The target was a bacterial 2-hydroxychromene-2-carboxylate isomerase, and the starting design was a 70-residue helical minibinder. All structures and binding outcomes described here were computed, and none was measured.

Target sequence: MTVTVDYLYDFGSPNSYFCHKVIPDIEARTGVSINYIPCLLGGIFNATGNMAPAFAFGKVKGKMEYERLEIARFVKRHNLTEYQLNTHFPVNTLLMMRAAVAAQQLGVHEQYMDAGWAAMWEKSLKMDDPQVFVQVMDDAGLDGAQLLELAQAPEVKEGLKANTTAAVERGAFGMPCFFVGDEMYFGKERLTQVEEEIVAQLTVAG

Starting binder sequence: SKMKKVKEIIRKFAKFLDPELREEVEKIKDDNKEALIKLLEKIGKYLKKENEEAYNYFLQVISFVFKFLL

This is the structural model for those sequences.
């Protein structure tokens, strides 16, 4: 029996970027390969009604300041010196997320993710511009034009929608979100507990 | 300022809105946080009804706005 770890991501989520930078250490320590699942964060919010809590959260004195403090702490703790807010924000990541499904089909998903995350949150690039998207992927050694074309294919669009729907059905309401088997963990602050759960399930399995 | 960035972000959604709401968005003069939140709710209600792809994009963006800017 193997331990399965699913990680839901959207390039539009800086908190998902932070997890992306830390997850390889967890994989190395546990020996478990994490399954990266492209999902549409806005689609999750839409399907779960998470809009209302976001507005209520924004009205609570101190909570927004604390959220920013927690991000600063995470960045410092993990020495994420390349991280910067994207100066082109807001960037519509729908193209990038559809192309992530295409990259899975082409067997280049890991290379694609590394390039996309760096483009969004290290290099501050306008990734909803198709010309920028293609150039970034070409520079990474991928076929950017092919990724752009496949991102428009009905089966790719349906694949992203299916991933997003399945995530909500499993209980996801935001990102970053992890499933260790059936155990759900939400938030970058849960990464220690995610690793502990992987180890616990490895012990039972083995 | 952070409020200036928030207003700039809101204006980028103008192209998805009917003419009346678009004008309201383009003419934002309030720096009041509560007024901007109310406008965001109004935009959200409109997009949820009229344009699902824009609504999904809007929800992602406002999540960032609340976490990083407001």
């Amino acid at each position: 029996m193997t331990v399965t770890v699913d990680y839901l991501y959207d390039f539009g989520s800086p908190n998902s970027y932070f997890c992306h930078k830390v997850i390889p250490d967890i994989e190395a320590r546990t020996g478990v390969s994490i399954n990266y699942i492209p999902c549409l964060l806005g689609g999750i919010f839409n399907a779960t009604g998470n809009m209302a809590p976001a507005f209520a959260f924004g009205k609570v004195k101190g909570k927004m300041e604390y959220e920013r403090l927690e991000i600063a702490r995470f960045v410092k703790r993990h020495n994420l010196t390349e991280y910067q807010l994207n100066t082109h924000f807001p960037v519509n990541t729908l193209l990038m997320m559809r192309a992530a499904v295409a990259a899975q089909q082409l067997g280049v998903h890991e290379q694609y993710m590394d390039a996309g995350w760096a483009a969004m949150w290290e290099k501050s690039l306008k990734m909803d511009d198709p010309q920028v998207f293609v150039q970034v992927m070409d520079d990474a050694g991928l076929d950017g034009a092919q990724l752009l074309e496949l991102a428009q294919a009905p089966e790719v669009k349906e694949g992203l929608k299916a991933n997003t729907t399945a995530a909500v059905e499993r209980g996801a309401f935001g990102m970053p979100c992890f499933f260790v088997g059936d155990e759900m963990y939400f938030g970058k602050e849960r990464l220690t507990q995610v690793e502990e759960e992987i180890v616990a399930q490895l012990t039972v399995a083995g | 300022s952070k409020m200036k960035k928030v207003k700039e972000i809101i204006r980028k959604f103008a192209k998805f809105l009917d003419p009346e709401l678009r004008e309201e968005v383009e003419k934002i003069k309030d720096d009041n946080k509560e007024a901007l939140i109310k406008l965001l709710e109004k935009i959200g209600k409109y997009l949820k009804k009229e344009n699902e792809e824009a609504y999904n994009y809007f929800l992602q963006v406002i999540s960032f706005v609340f976490k990083f800017l407001l």

The binder engaged the target mainly through helix 4. Binder Glu53 formed a salt bridge with target Arg98, binder Tyr57 and Val61 lay on the target loop around Pro90, and binder Phe64 and Phe68 reached a hydrophobic patch around target Pro14 and Leu85. On the flanks, helix 1 touched target Phe89 and Pro90, and helix 3 rested on target Phe55. Each variant was made from, and compared with, the best design so far, termed the template.

## Variant 1: Phe58Trp and Leu70Ile

Binder Phe58 in helix 4 lay against target Met51, while the terminal Leu70 grazed target Met64 and Arg68. The calculation was indifferent to the two substitutions, and the template stood. Trp58 had no steady contact, and Ile70 made a backbone hydrogen bond to target Arg68, so a loss and a gain may have cancelled.

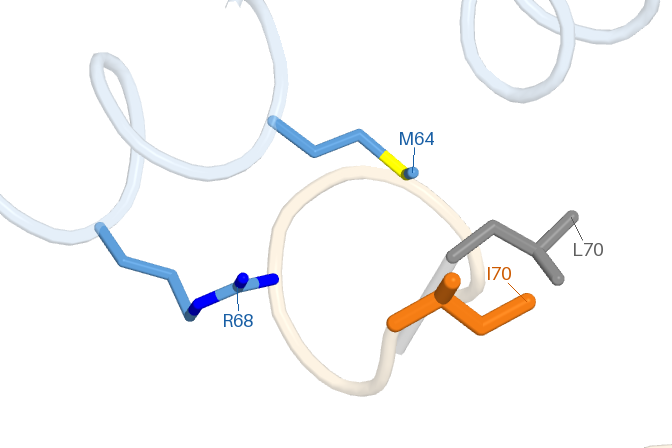
Leu70Ile is shown beside target Met64 and Arg68, with the old side chain gray, the new one orange and target residues blue. These views use one predicted model apiece and draw its polar contacts as dashes; a bond that most other predictions lack is treated as absent in the text.

## Variant 2: Tyr57Ser, Gln60Glu and Phe64Gln

In helix 4, Tyr57 contacted target Pro90 and Asn92, Gln60 hydrogen-bonded to target Thr93, and Phe64 sat among target Pro14, Leu85, Phe89 and Trp121. This variant was expected to be a weaker binder and was dropped. All three new residues formed hydrogen bonds, but Glu60 approached the like charge of target Asp10, and Gln64 left the hydrophobic patch for target Pro90 and Val91. The polar bonds probably could not offset the repulsion and lost packing.

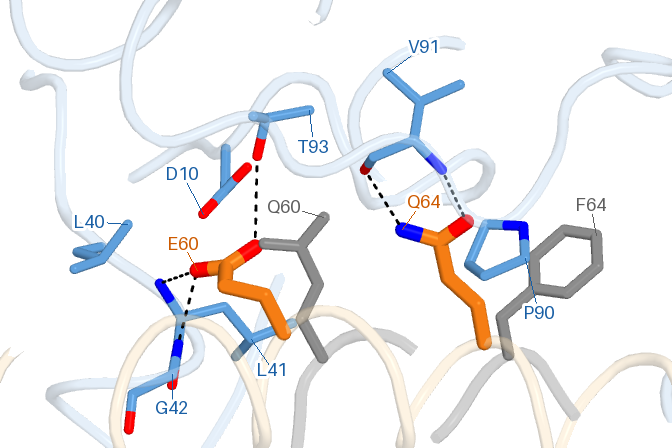
Gln60Glu and Phe64Gln are shown with target Asp10, Leu41, Gly42, Pro90, Val91 and Thr93.

## Variant 3: Lys12Asn and Tyr55Gln

Lys12 in helix 1 touched target Pro90, and Tyr55 in helix 4 touched target Asn46. The calculation strongly disfavored the pair, which was discarded. Asn12 had no steady contact, Gln55 only brushed target Asn46 and Met51, and binder Asn56 lost its hydrogen bond to target Asn46. Binder Ile9 and Val61 also left target Phe89, suggesting a wider loosening.

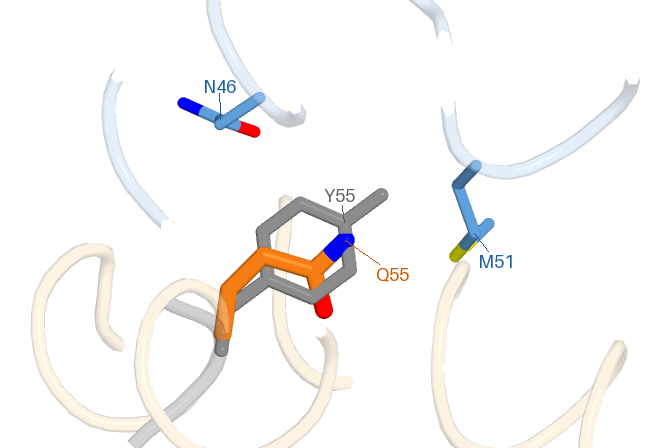
Tyr55Gln is shown with target Asn46 and Met51.

## Variant 4: Tyr57Pro and Phe68His

Binder Tyr57 hydrogen-bonded to the backbone of target Pro90, and binder Phe68 lay on target Pro14, Ile71 and Leu85. A much weaker binder was expected, and neither substitution was kept. The variant could not be placed reliably on the target. Proline may have distorted helix 4, and histidine may have been too polar for the patch.

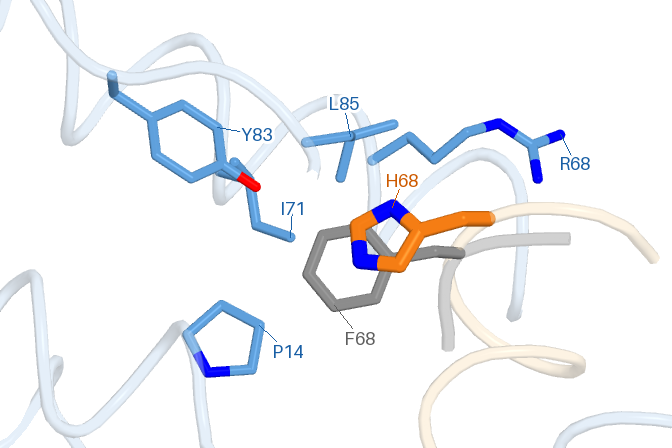
Phe68His is shown with target Pro14, Arg68, Ile71, Tyr83 and Leu85.

## Variant 5: Ile37Phe and Tyr57Asn

Ile37 in helix 3 contacted target Phe55 and Lys59, while binder Tyr57 covered target Pro90 and Asn92. Predicted binding was essentially unchanged, so the template remained. Phe37 retained only target Lys59, and Asn57 only target Asn92. New contacts from binder Gln60 to target Leu41 and Gly42, and from binder Leu69 to target Phe89, may have compensated.

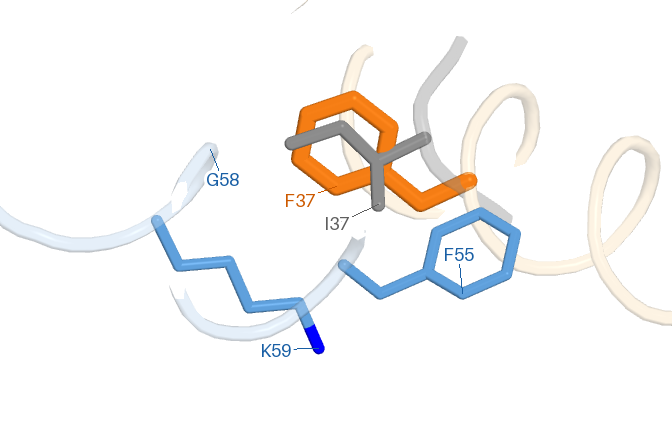
Ile37Phe is shown with target Phe55, Gly58 and Lys59.

## Variant 6: Glu34Asp

Glu34 in helix 3 had no lasting contact with the target. Shortening it was favored by the calculation, and Asp34 entered the template. Aspartate made no steady contact either, and binder Phe66 lost its packing on target Phe55, so the contacts did not explain the gain.

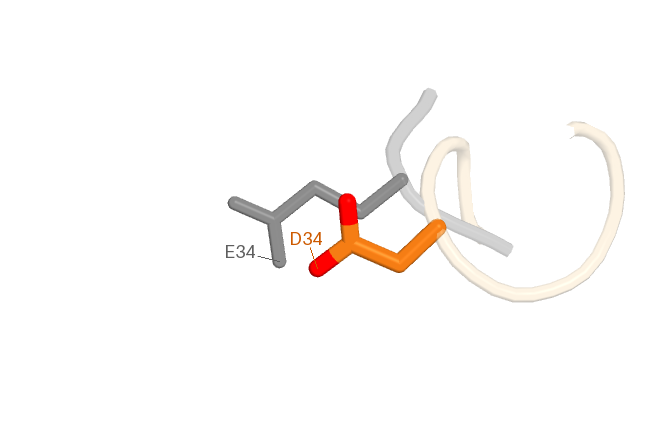
Glu34Asp is shown with no target residue near enough to be drawn.

## Variant 7: Tyr55Glu

Binder Tyr55 rested against target Asn46. The glutamate variant was expected to bind more weakly and was set aside. Glu55 did hydrogen-bond to target Asn46, which suggested that aromatic packing was worth more here than a polar bond, in keeping with variant 3.

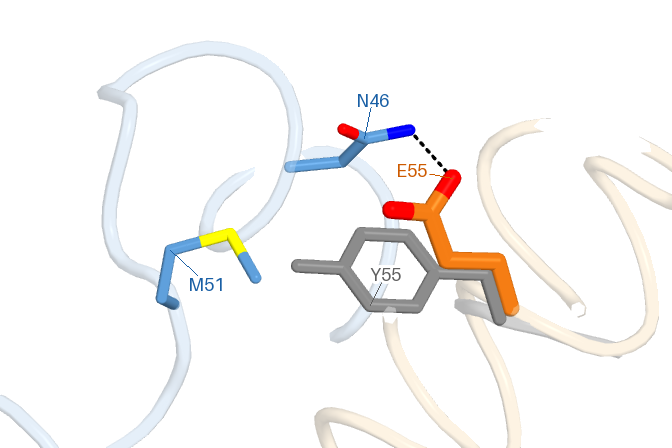
Tyr55Glu is shown with target Asn46 and Met51.

## Variant 8: Glu53Arg and Ile62Asn

In helix 4, Glu53 touched target Leu94 and paired with target Arg98, while Ile62 lay on target Ala54 and Phe55. The variant was heavily disfavored by the calculation and was dropped. No dependable bound arrangement emerged. Charge reversal beside target Arg98 and a polar group on a hydrophobic surface were both plausible causes.

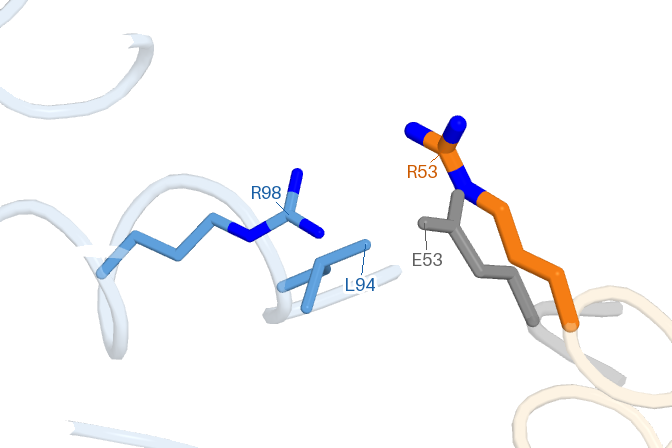
Glu53Arg is shown with target Leu94 and Arg98.

## Variant 9: Lys2Arg, Tyr57Phe and Gln60Val

Lys2 in helix 1 sat near the like-charged target Arg68, and binder Tyr57 and Gln60 hydrogen-bonded to target Pro90 and Thr93, respectively. Expected to be a stronger binder, this variant became the template. Arg2 stayed near the same charge, Phe57 kept the ring's packing on target Pro90, Val91 and Asn92, and Val60 met target Leu41 and Phe45. Binder Tyr55 and Ile62 also gained contact with target Met51. Trading hydrogen bonds for nonpolar packing probably helped, although no substitution was tested alone.

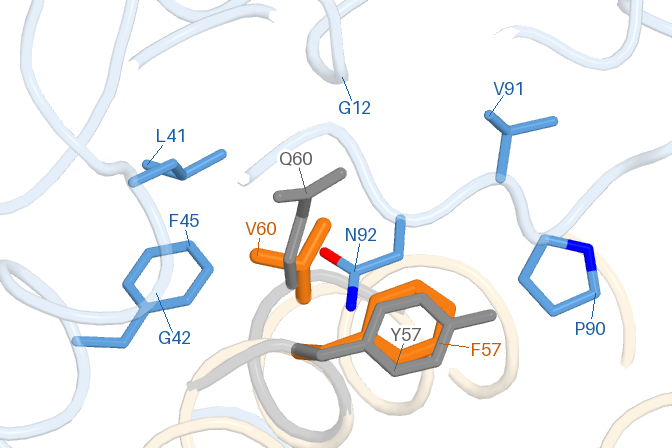
Gln60Val and Tyr57Phe are shown with target Leu41, Phe45, Pro90, Val91 and Asn92.

## Variant 10: Ile9Val and Glu52Trp

Ile9 in helix 1 lay on target Phe89 and Pro90, and Glu52 in helix 4 skimmed target Asn46. The calculation disfavored the pair, and the template was retained. Val9 kept both partners, whereas Trp52 found no steady one. A looser fit or an exposed indole could have been responsible, but the contacts gave no clear answer.

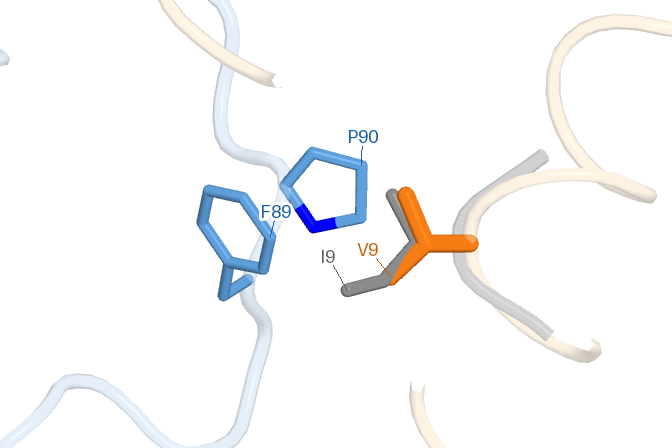
Ile9Val is shown with target Phe89 and Pro90.

## Variant 11: Val25Ile and Lys67Leu

Val25 in helix 2 made no steady target contact, and Lys67 in helix 4 only grazed target Met64 and Arg68. Both substitutions were carried forward, as the calculation favored the variant. Ile25 stayed off the interface, while Leu67 packed against target Met64 and Glu67 and made a backbone hydrogen bond to target Arg68. That bond and the removal of a positive charge near the arginine may have helped, as may internal packing by Ile25.

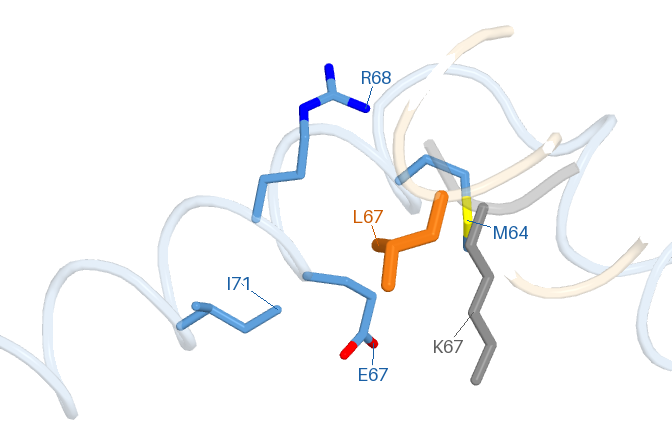
Lys67Leu is shown with target Met64, Glu67, Arg68 and Ile71.

## Variant 12: Leu70Phe

In this template, the binder's terminal Leu70 had no persistent target contact. Phenylalanine was expected to give a weaker binder and was not adopted. Phe70 lay on target Met64 and Arg68, with a backbone hydrogen bond to the latter, but binder Ile62 lost target Met51. Accommodating the ring may have shifted the binder at the expense of central packing.

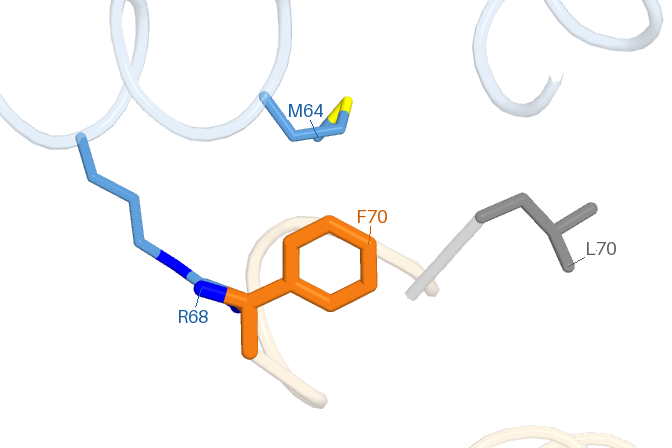
Leu70Phe is shown with target Met64 and Arg68, with the old binder laid onto the new pose.

## Variant 13: Lys38Asp and Val60Pro

Lys38 in helix 3 lacked a steady target partner, and binder Val60 touched target Leu41 and Phe45. The calculation strongly disfavored this variant, leaving the template unchanged. Asp38 formed a salt bridge with target Lys59, and Pro60 contacted target Leu41 and Gly42. Proline in the middle of helix 4 probably cost more than the bridge supplied.

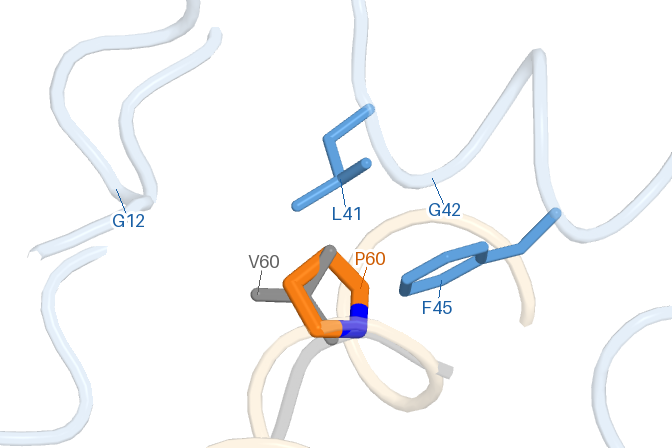
Val60Pro is shown with target Gly12, Leu41, Gly42 and Phe45.

## Variant 14: Phe68Val

Phe68, near the end of helix 4, lay on target Ile71 and Leu85. Weaker binding was expected with valine, so phenylalanine stayed. Val68 touched target Leu85 and Phe89 but not Ile71, and was probably too small to replace the ring.

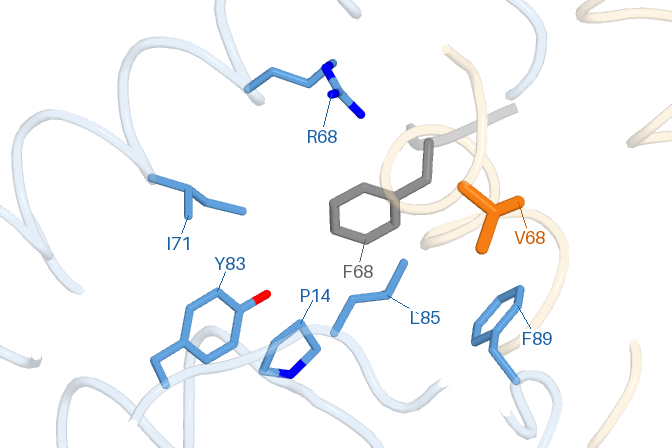
Phe68Val is shown with target Pro14, Ile71, Leu85 and Phe89.

## Variant 15: Phe68Met

The same binder ring, on target Ile71 and Leu85, was replaced by methionine. The substitution was disfavored by the calculation and was dropped. Met68 reached target Pro14, Leu85, Phe89 and Trp121 but, like valine, missed target Ile71. That contact, or the rigid aromatic shape, seemed to matter more than broad reach.

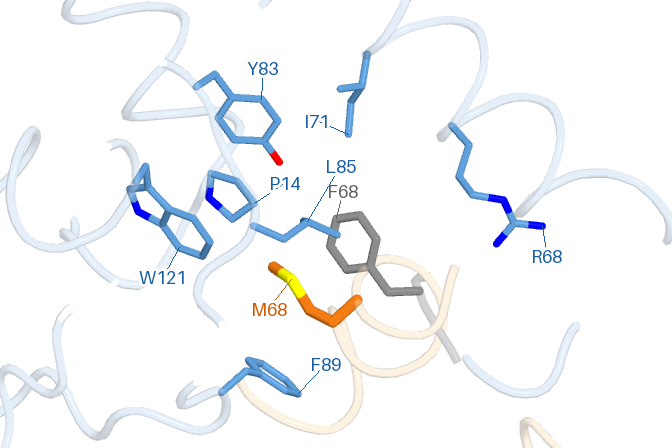
Phe68Met is shown with target Pro14, Ile71, Leu85, Phe89 and Trp121.

## Variant 16: Leu40Met and Phe64Met

Binder Leu40 in helix 3 brushed target Met51 and Phe55, and binder Phe64 sat against target Pro14, Phe89 and Trp121. The variant was expected to be a stronger binder and replaced the template. Both methionines kept the earlier contacts, while binder Val65 gained target Phe89 and binder Phe68 gained target Pro14. A flexible side chain at position 64 may have let its neighbors settle, though its effect was not separated from that of Met40.

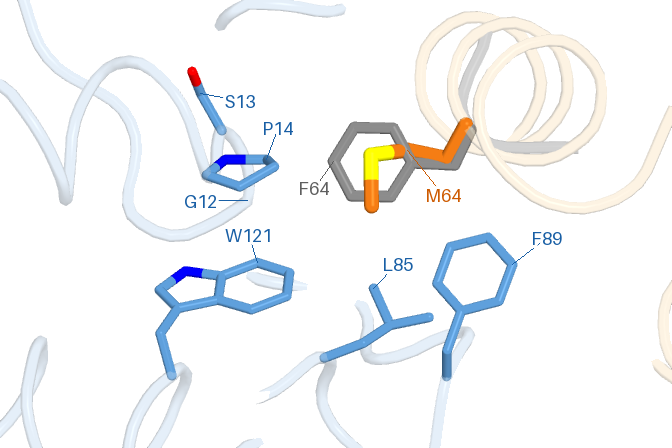
Phe64Met is shown with target Pro14, Leu85, Phe89 and Trp121.

## Variant 17: Val65Ile and Leu67Ile

In helix 4, Val65 touched target Phe89, and Leu67 contacted target Met64, Glu67 and Arg68. The calculation showed no clear preference, and the template stood. Ile65 only grazed target Phe89, and Ile67 kept just the backbone hydrogen bond to target Arg68, suggesting that the lost packing contributed little.

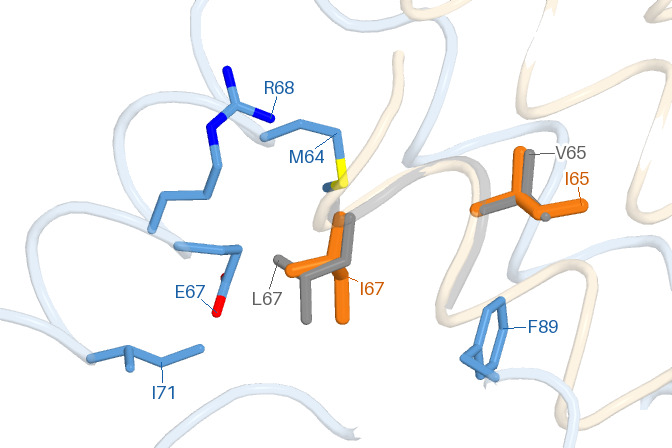
Leu67Ile and Val65Ile are shown with target Met64, Glu67, Arg68, Ile71 and Phe89.

## Final design and target preferences

Variant 16 was the best design and was expected to be a much stronger binder than the start. It carried Lys2Arg, Val25Ile, Glu34Asp, Leu40Met, Tyr57Phe, Gln60Val, Phe64Met and Lys67Leu.

Final binder sequence: SRMKKVKEIIRKFAKFLDPELREEIEKIKDDNKDALIKLMEKIGKYLKKENEEAYNFFLVVISMVFLFLL

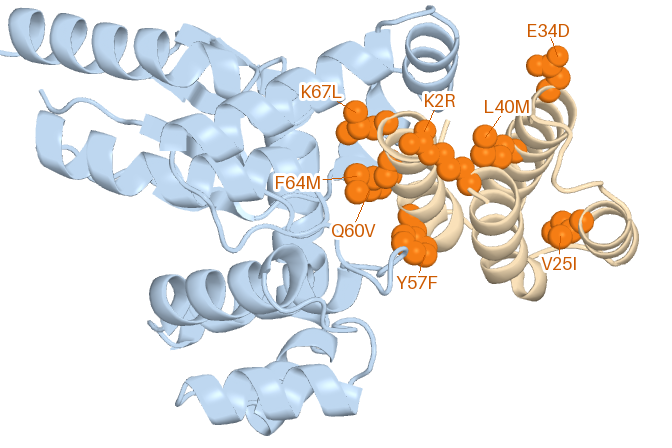
The final complex is shown with the target pale blue, the binder pale orange and side chains that differ from the start as orange spheres.

The predictions favored an unbroken helix 4 with a largely nonpolar face: Phe57 on the target's Pro90 loop, Val60 on target Leu41 and Phe45, Ile62 on target Ala54 and Phe55, and methionine at 64 against target Pro14, Phe89 and Trp121. They also favored an uncharged aliphatic residue at binder position 67 and retention of Glu53 opposite target Arg98. These preferences came from combined substitutions, whereas single substitutions supported aromatic rings at binder positions 55 and 68 and, for unclear reasons, aspartate at 34.

The calculation disfavored variants that put proline in helix 4, reversed the charge at binder position 53, made positions 62 or 64 polar, or added a ring at position 70. Extra hydrogen bonds or a peripheral salt bridge did not rescue variants that disturbed the nonpolar face.